Tuning a minibinder against a Nudix hydrolase domain protein

The target is a Nudix hydrolase domain-containing protein from Actinomycetes.

Target sequence: MPPEDARGFAGVVLVDRRGWILLQERDEHARVDPEVWGLSGGHLEPGETPDEGALRELEEETGVRLDHGQLREVGAFANDHRESYGTWDRMWVYAAACDLTDADIDCREGRQIVFVDPEVARGLPLTKGAEAIVPAFLRSDVYASMAP

Starting binder: MYRLKAKAKLKGDKVYADATLKDLDTGEEVPAYLVMPKNEKPVVFIMGFKAKNIDALLWILQFKGYEILQKMLKNGELTDGKEVDIDEEVSDDD

A model of the two together, with the target as the first chain:
């Protein structure tokens, strides 16, 4: 039975015209997984739907504003933090194709937020969540519909 | 009642599993993924959104996937670089 103390997160993976995916390198001051690469995203606010939270966090972290119609549903992940934080964490993951370049990304969190070649991404040190999500997404029909 | 089919392998200090999770009542299948460090609970991921039952699917994958993968580690069934097949029926009951 899913626990009643579940906590929600949401995020968006941007895909550029080259098929490169937007990833964030955490800085050396991050409390968890410093200098490891992950997805943009964050906590849902009370009453916020996953797509609303994903769009808000994207804008807060990068300055990028998308419309809801640009989002594609990718999947959901869970991480059990009940021993550490008292919560079973779930994250809804969306993707969106875009015409942006690195110059359009205003890095407001982490060391850098840039589009990464999928072949390079496979060799990066990834957060535990990104290790589960990124290879699966890159093999998915959703990604195939966005990449050249 | 669900059926979990997976290919699992140990790489370094982590177990990786590419799986499918099938709802035996509806016949619906979803791609599923687990990443489990040896001494930690896994992160689990399901492709697609099933709004009414996504929490149940994530819970099954995390809880039962953990039990299966940990048992395999303890029994020496996972060795570095070798894929091992999993085919288990699982439920959300304790």
């Amino acid at each position: 039975m899913p626990p009643e103390d579940a906590r929600g997160f949401a995020g968006v993976v941007l895909v550029d015209r080259r098929g490169w995916i937007l990833l964030q390198e955490r800085d050396e001051h991050a409390r968890v997984d410093p200098e490891v690469w992950g997805l943009s995203g964050g906590h849902l606010e009370p009453g916020e739907t996953p797509d609303e939270g994903a769009l808000r966090e994207l804008e807060e972290e990068t300055g990028v504003r998308l419309d809801h119609g640009q989002l594609r549903e990718v999947g959901a992940f869970a991480n059990d933090h009940r021993e550490s934080y008292g919560t079973w964490d779930r994250m809804w993951v969306y993707a969106a194709a875009c015409d942006l370049t690195d110059a359009d990304i205003d890095c407001r969190e982490g060391r850098q937020i840039v589009f990464v070649d999928p072949e390079v991404a496979r060799g990066l040190p990834l957060t535990k969540g990104a290790e589960a999500i990124v290879p699966a997404f890159l093999r998915s029909d959703v990604y195939a519909s966005m990449a050249p | 009642m669900y059926r979990l089919k997976a290919k699992a392998k140990l790489k370094g200090d982590k177990v990786y599993a590419d799986a499918t999770l099938k709802d035996l009542d509806t016949g619906e299948e979803v791609p599923a993924y687990l990443v489990m460090p040896k001494n930690e609970k896994p992160v689990v991921f399901i492709m697609g959104f099933k709004a009414k039952n996504i929490d149940a699917l994530l819970w099954i994958l995390q809880f039962k996937g953990y039990e299966i993968l940990q048992k395999m580690l303890k029994n020496g069934e996972l060795t570095d670089g070798k894929e091992v097949d999993i085919d288990e029926e699982v439920s959300d009951d304790d």

All structures and binding effects here are predictions, not measurements, and may be mistaken.

The first mutant makes the binder replacements K41D, G48M and Q62L, and predicted affinity falls. Position 41 loses its salt bridges to the target's D80 and E83, and position 48 its backbone hydrogen bond to target V74. L62 trades a hydrogen bond to target W88 for packing. Any of these could matter, and the starting sequence remains the working design.

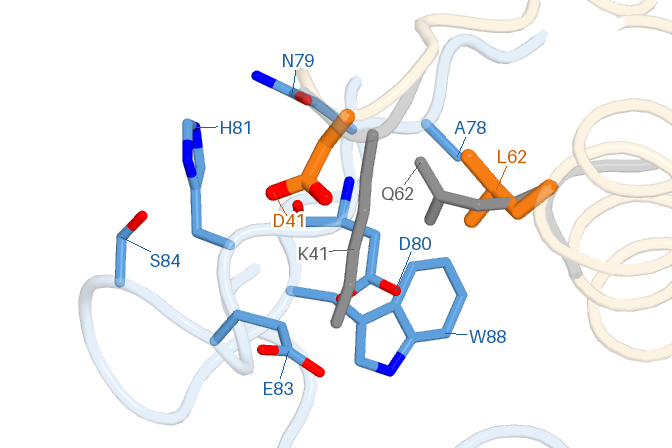
K41D and Q62L near target D80, E83 and W88, with old side chains gray, new ones orange and target residues blue. The close-ups each come from a single predicted structure, whose polar contacts are dashed; the text counts only contacts that most of the models share.

Combining K41P, F45I, F49M and Q62L leaves predicted affinity about level. Proline gives up the salt bridges at 41, and the smaller I45 keeps only target F77 and I133, while M49 adds target V93. Losses and gains may cancel, and nothing is kept.

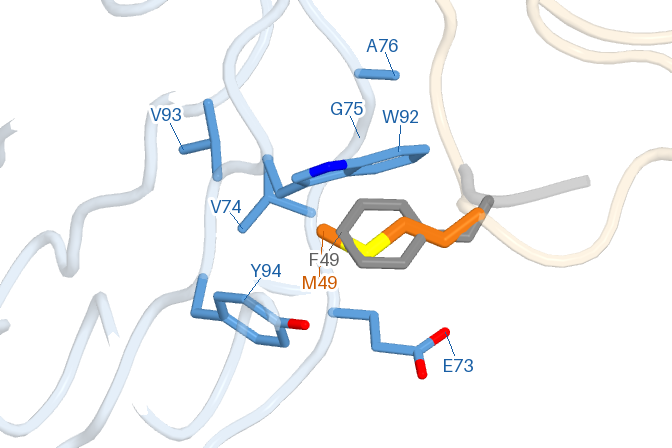
F49M beside target E73, W92, V93 and Y94.

Together, K14I, P31E, W59Y and Q62N are predicted to weaken binding greatly. The salt bridge from 14 to target E131 disappears. Tyrosine at 59 covers less than tryptophan did, losing target P3 and R82 and the hydrogen bond to target M1's backbone. N62 also lacks glutamine's hydrogen bond to target W88, so the blame may be shared.

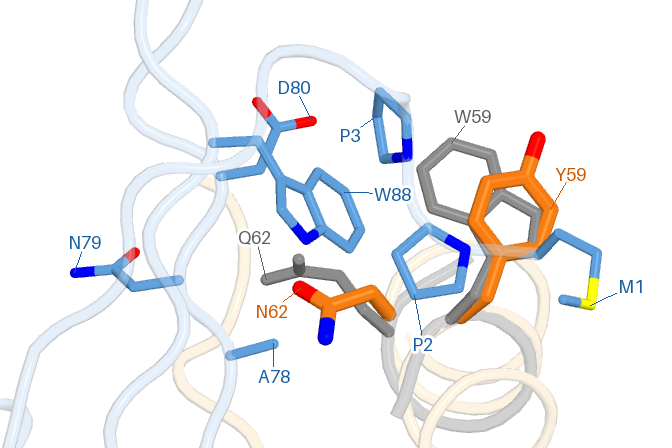
W59Y and Q62N near target M1, P2, P3 and W88.

F49N alone makes little difference to predicted affinity. Asparagine loses the ring's contact with target Y94 but hydrogen bonds to the backbone of target G75 and V93, which may compensate. The working design keeps F49.

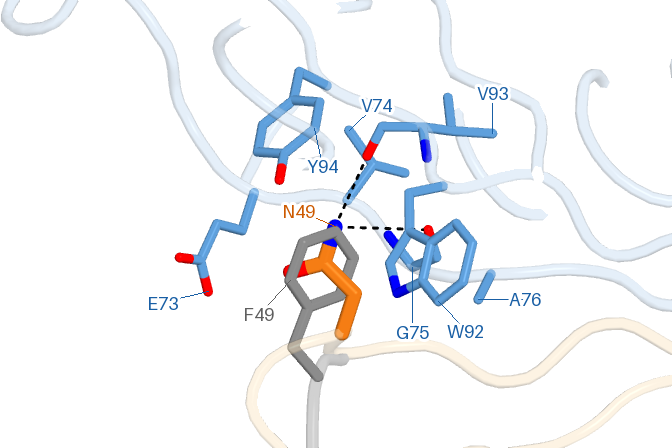
F49N beside target G75, V93 and Y94.

With I46T, the binder is less likely to bind, by the model. The backbone pairing with target A76 survives, and threonine even adds a hydrogen bond there. These local contacts don't explain the decline, though losing hydrophobic bulk might unsettle the binder's strand.

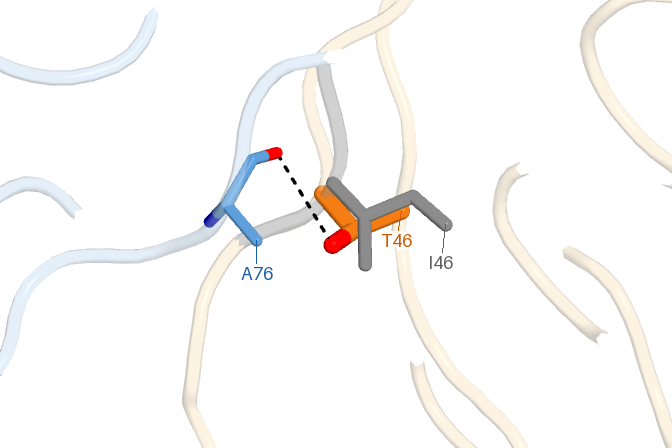
I46T next to target A76.

F45E sends predicted affinity sharply lower. Phenylalanine spans a hydrophobic patch from the target's V74–F77 strand to its helix residues I133 and A136, whereas glutamate reaches only target F77. Placing a charge on this greasy surface is probably costly.

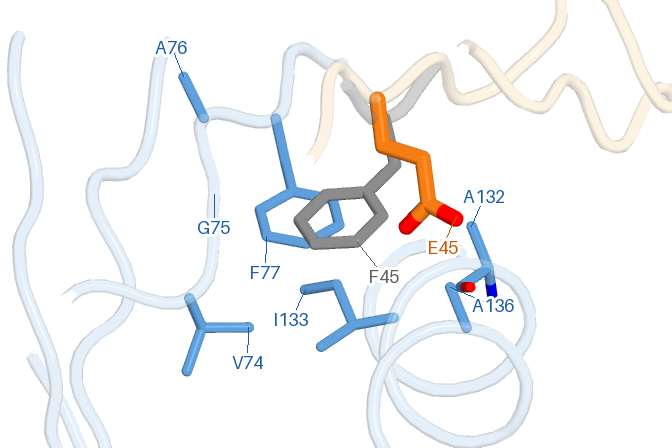
F45E among target V74, F77, I133 and A136.

The next mutant carries D18K, V35I and L58I, and predicted affinity decreases. Reversing the charge at 18 turns a salt bridge with target R139 into likely repulsion. I35 keeps valine's partners, but I58 loses target A76, F77 and W88 while gaining R90. Charge and fit are both plausible causes.

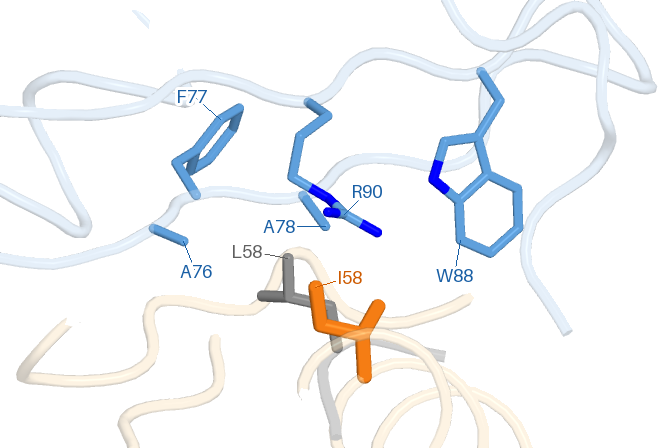
L58I near target A76, A78, W88 and R90.

K41H, F49K and L58Y make binding far less likely, by the model. H41 has no lasting hold on the target's acidic D80 and E83, and K49 leaves target W92 and Y94, only grazing E73. Y58 hydrogen bonds to the backbone of target A78, apparently too little to offset the losses.

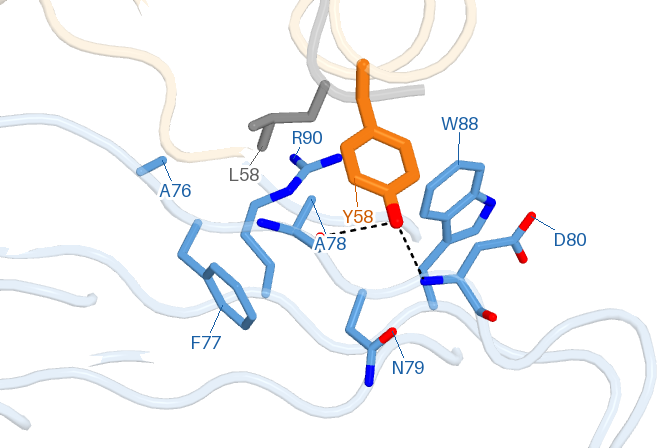
L58Y near target A78 and W88.

V43S is predicted to strengthen binding. Valine rests against target N79 and K128, while serine hydrogen bonds to N79 and touches target F77. A small polar side chain may let the strand settle better, and binder Y33 also gains contact with target A132 and P135. This becomes the working design.

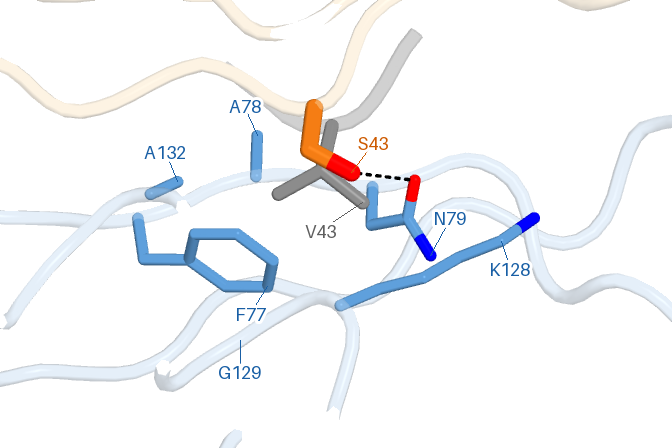
V43S among target F77, N79 and K128.

Predicted affinity hardly moves with F63N. Neither side chain makes lasting contact with the target, which may explain the indifference. F63 stays.

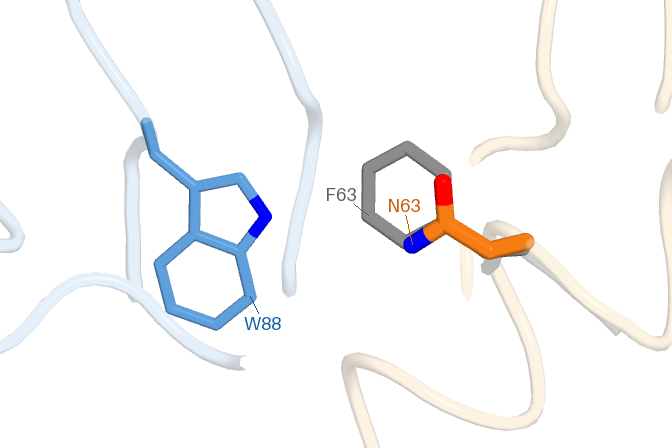
F63N with target W88.

With Y2F, F45I, F49M and Q62L, predicted affinity rises. F2 lies off the interface, I45 shrinks its footprint to target I133, and M49 keeps most of phenylalanine's partners. L62 exchanges the hydrogen bond to target W88 for packing against it and target A78. The contacts don't single out a cause. Three of these replacements appeared in an earlier neutral mutant, so context (S43, F2 or keeping K41) seems to matter. All four join the working design.

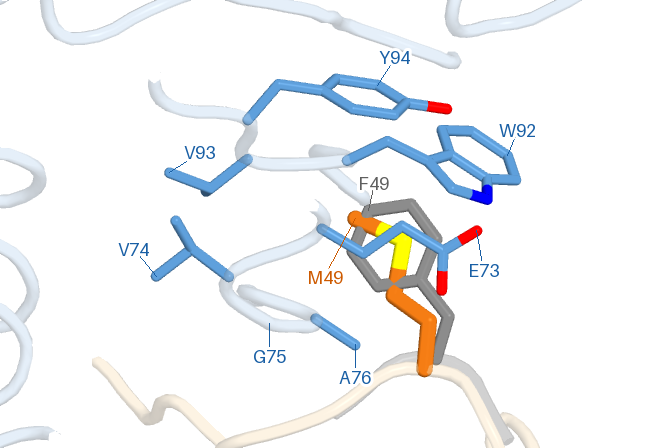
F49M beside target G75, W92, V93 and Y94.

I45Y is predicted to weaken binding substantially. Tyrosine touches more of the target, adding G75, A76, F77, A132 and A136, so coverage cannot explain this. Since phenylalanine was tolerated here, the trouble may be a hydroxyl buried without a partner.

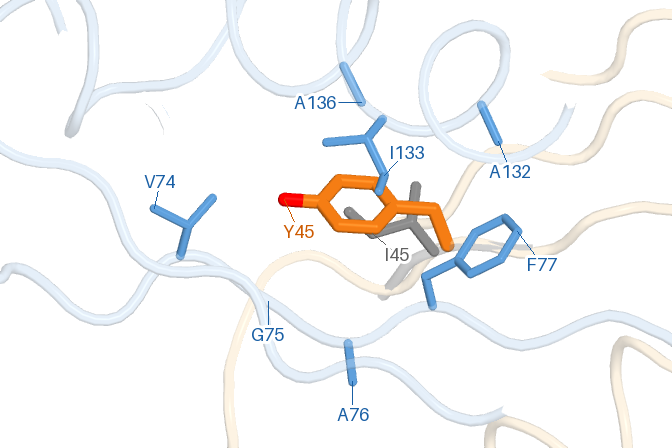
I45Y among target F77, A132, I133 and A136.

For Y16W, S43T, V44F and D55F, predicted affinity is much lower. Position 16 still only brushes target E131. T43 loses the hydrogen bond to target N79, F44 the backbone pairing with target A78, and F55 the salt bridge to target R90. Added bulk seems a poor substitute for these polar links.

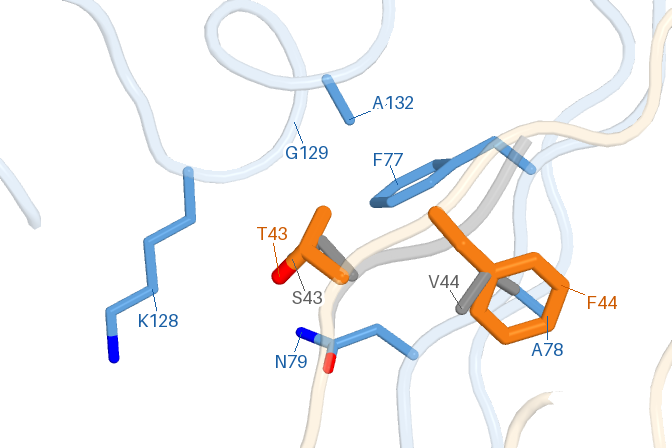
S43T and V44F near target F77, A78 and N79.

A mutant with E40K, G48Q, I54S and F63Y shows a steep fall in predicted affinity. K40 forfeits the salt bridge to target K128, Q48 loses the backbone bond to target V74, and S54 scarcely reaches target A76. Y63 forms hydrogen bonds to target D80 and R82, but any benefit appears swamped.

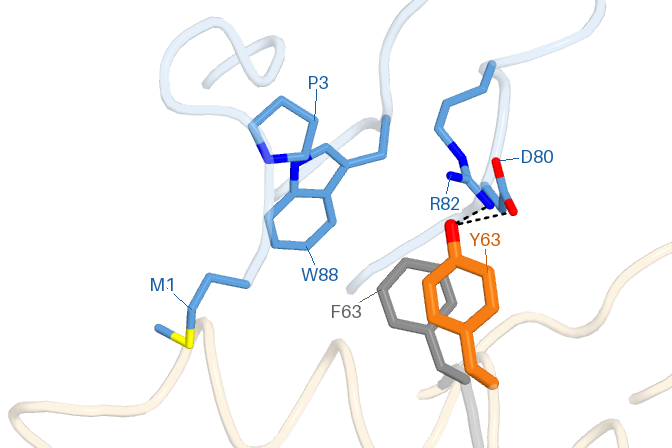
F63Y near target D80, R82 and W88.

When D23N, A56L and D92E come together, predicted affinity increases. The longer L56 reaches target P2, E92 just brushes target M1, and N23 stays off the interface. Hydrophobic contact with the proline is an appealing explanation, though no mutant isolates it. All three enter the working design.

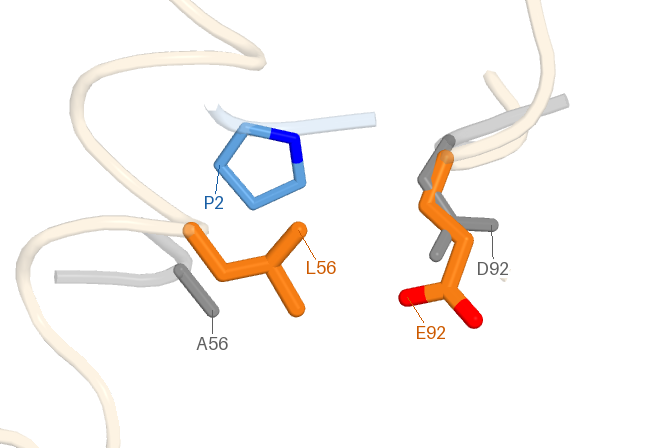
A56L and D92E with target P2.

L62N leaves predicted affinity essentially unchanged. Asparagine keeps target W88 but lets go of target A78 and N79. New hydrogen bonds from binder P42 and S43 to N79 may make up the difference. L62 is retained.

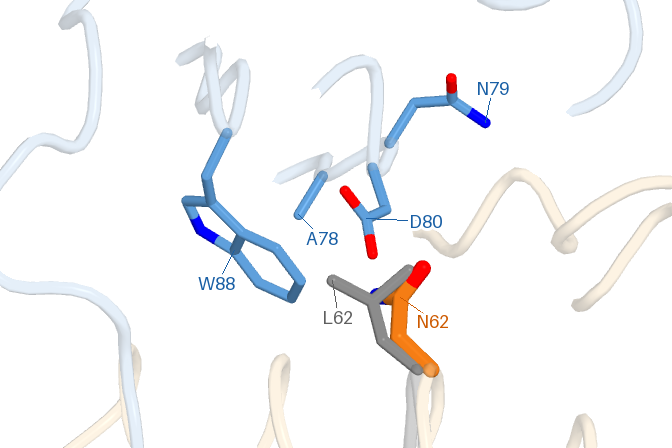
L62N near target A78, N79 and W88.

With P37Y, predicted affinity holds steady. Unlike proline, tyrosine lies against target K128 and E131 and hydrogen bonds to the latter. Binder W59 meanwhile loses its bond to target M1's backbone, perhaps offsetting the gain. P37 stays.

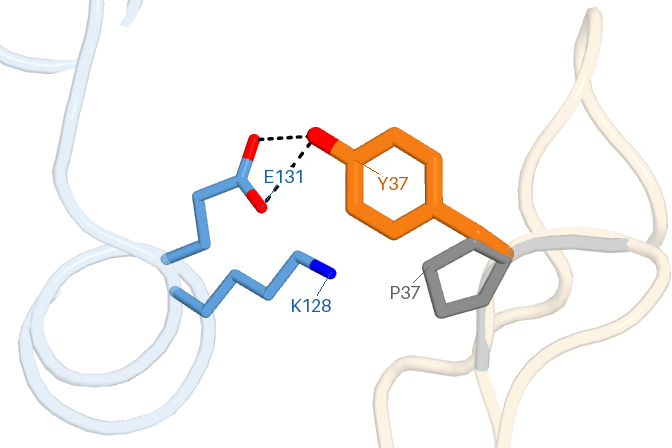
P37Y beside target K128 and E131.

The best design overall carries Y2F, D23N, V43S, F45I, F49M, A56L, Q62L and D92E. Its predicted affinity is far higher than the starting binder's, and its interface is modelled with confidence.

Final binder: MFRLKAKAKLKGDKVYADATLKNLDTGEEVPAYLVMPKNEKPSVIIMGMKAKNIDLLLWILLFKGYEILQKMLKNGELTDGKEVDIDEEVSEDD

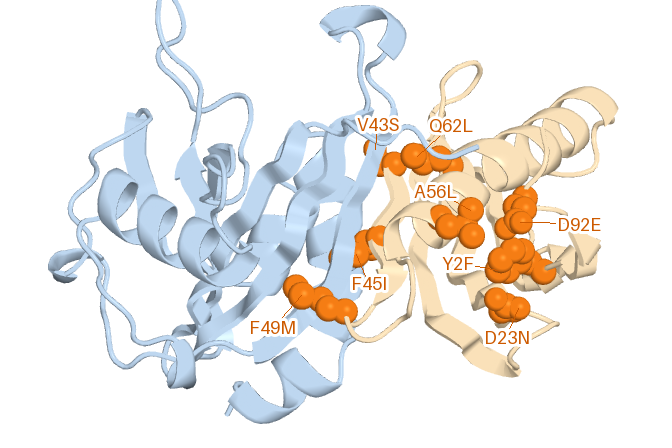
The final complex, with the target pale blue, the binder pale orange and the changed side chains as orange spheres.

The predictions favor a binder that pairs edge to edge with the target's strand, through backbone hydrogen bonds from V44, I46 and G48 to target A78, A76 and V74. Along that edge they prefer serine to valine at 43 and isoleucine to threonine at 46. Position 45 wants a nonpolar side chain facing target F77 and I133, while 49 accepts phenylalanine, methionine or asparagine.

On the binder's helix, the favored design sets hydrophobic L58 against target A76, A78 and W88, and L56 and W59 against the target's first residues. Position 62 is more forgiving. Around the rim, binder K14, D18, E40, K41 and D55 meet opposite charges on target E131, R139, K128, D80 and R90.

The clearest things to avoid, by the model, are glutamate and tyrosine at 45. Replacing G48 or reversing rim charges also looks risky, although those changes only came alongside others. Extra contacts alone do not reliably raise predicted affinity.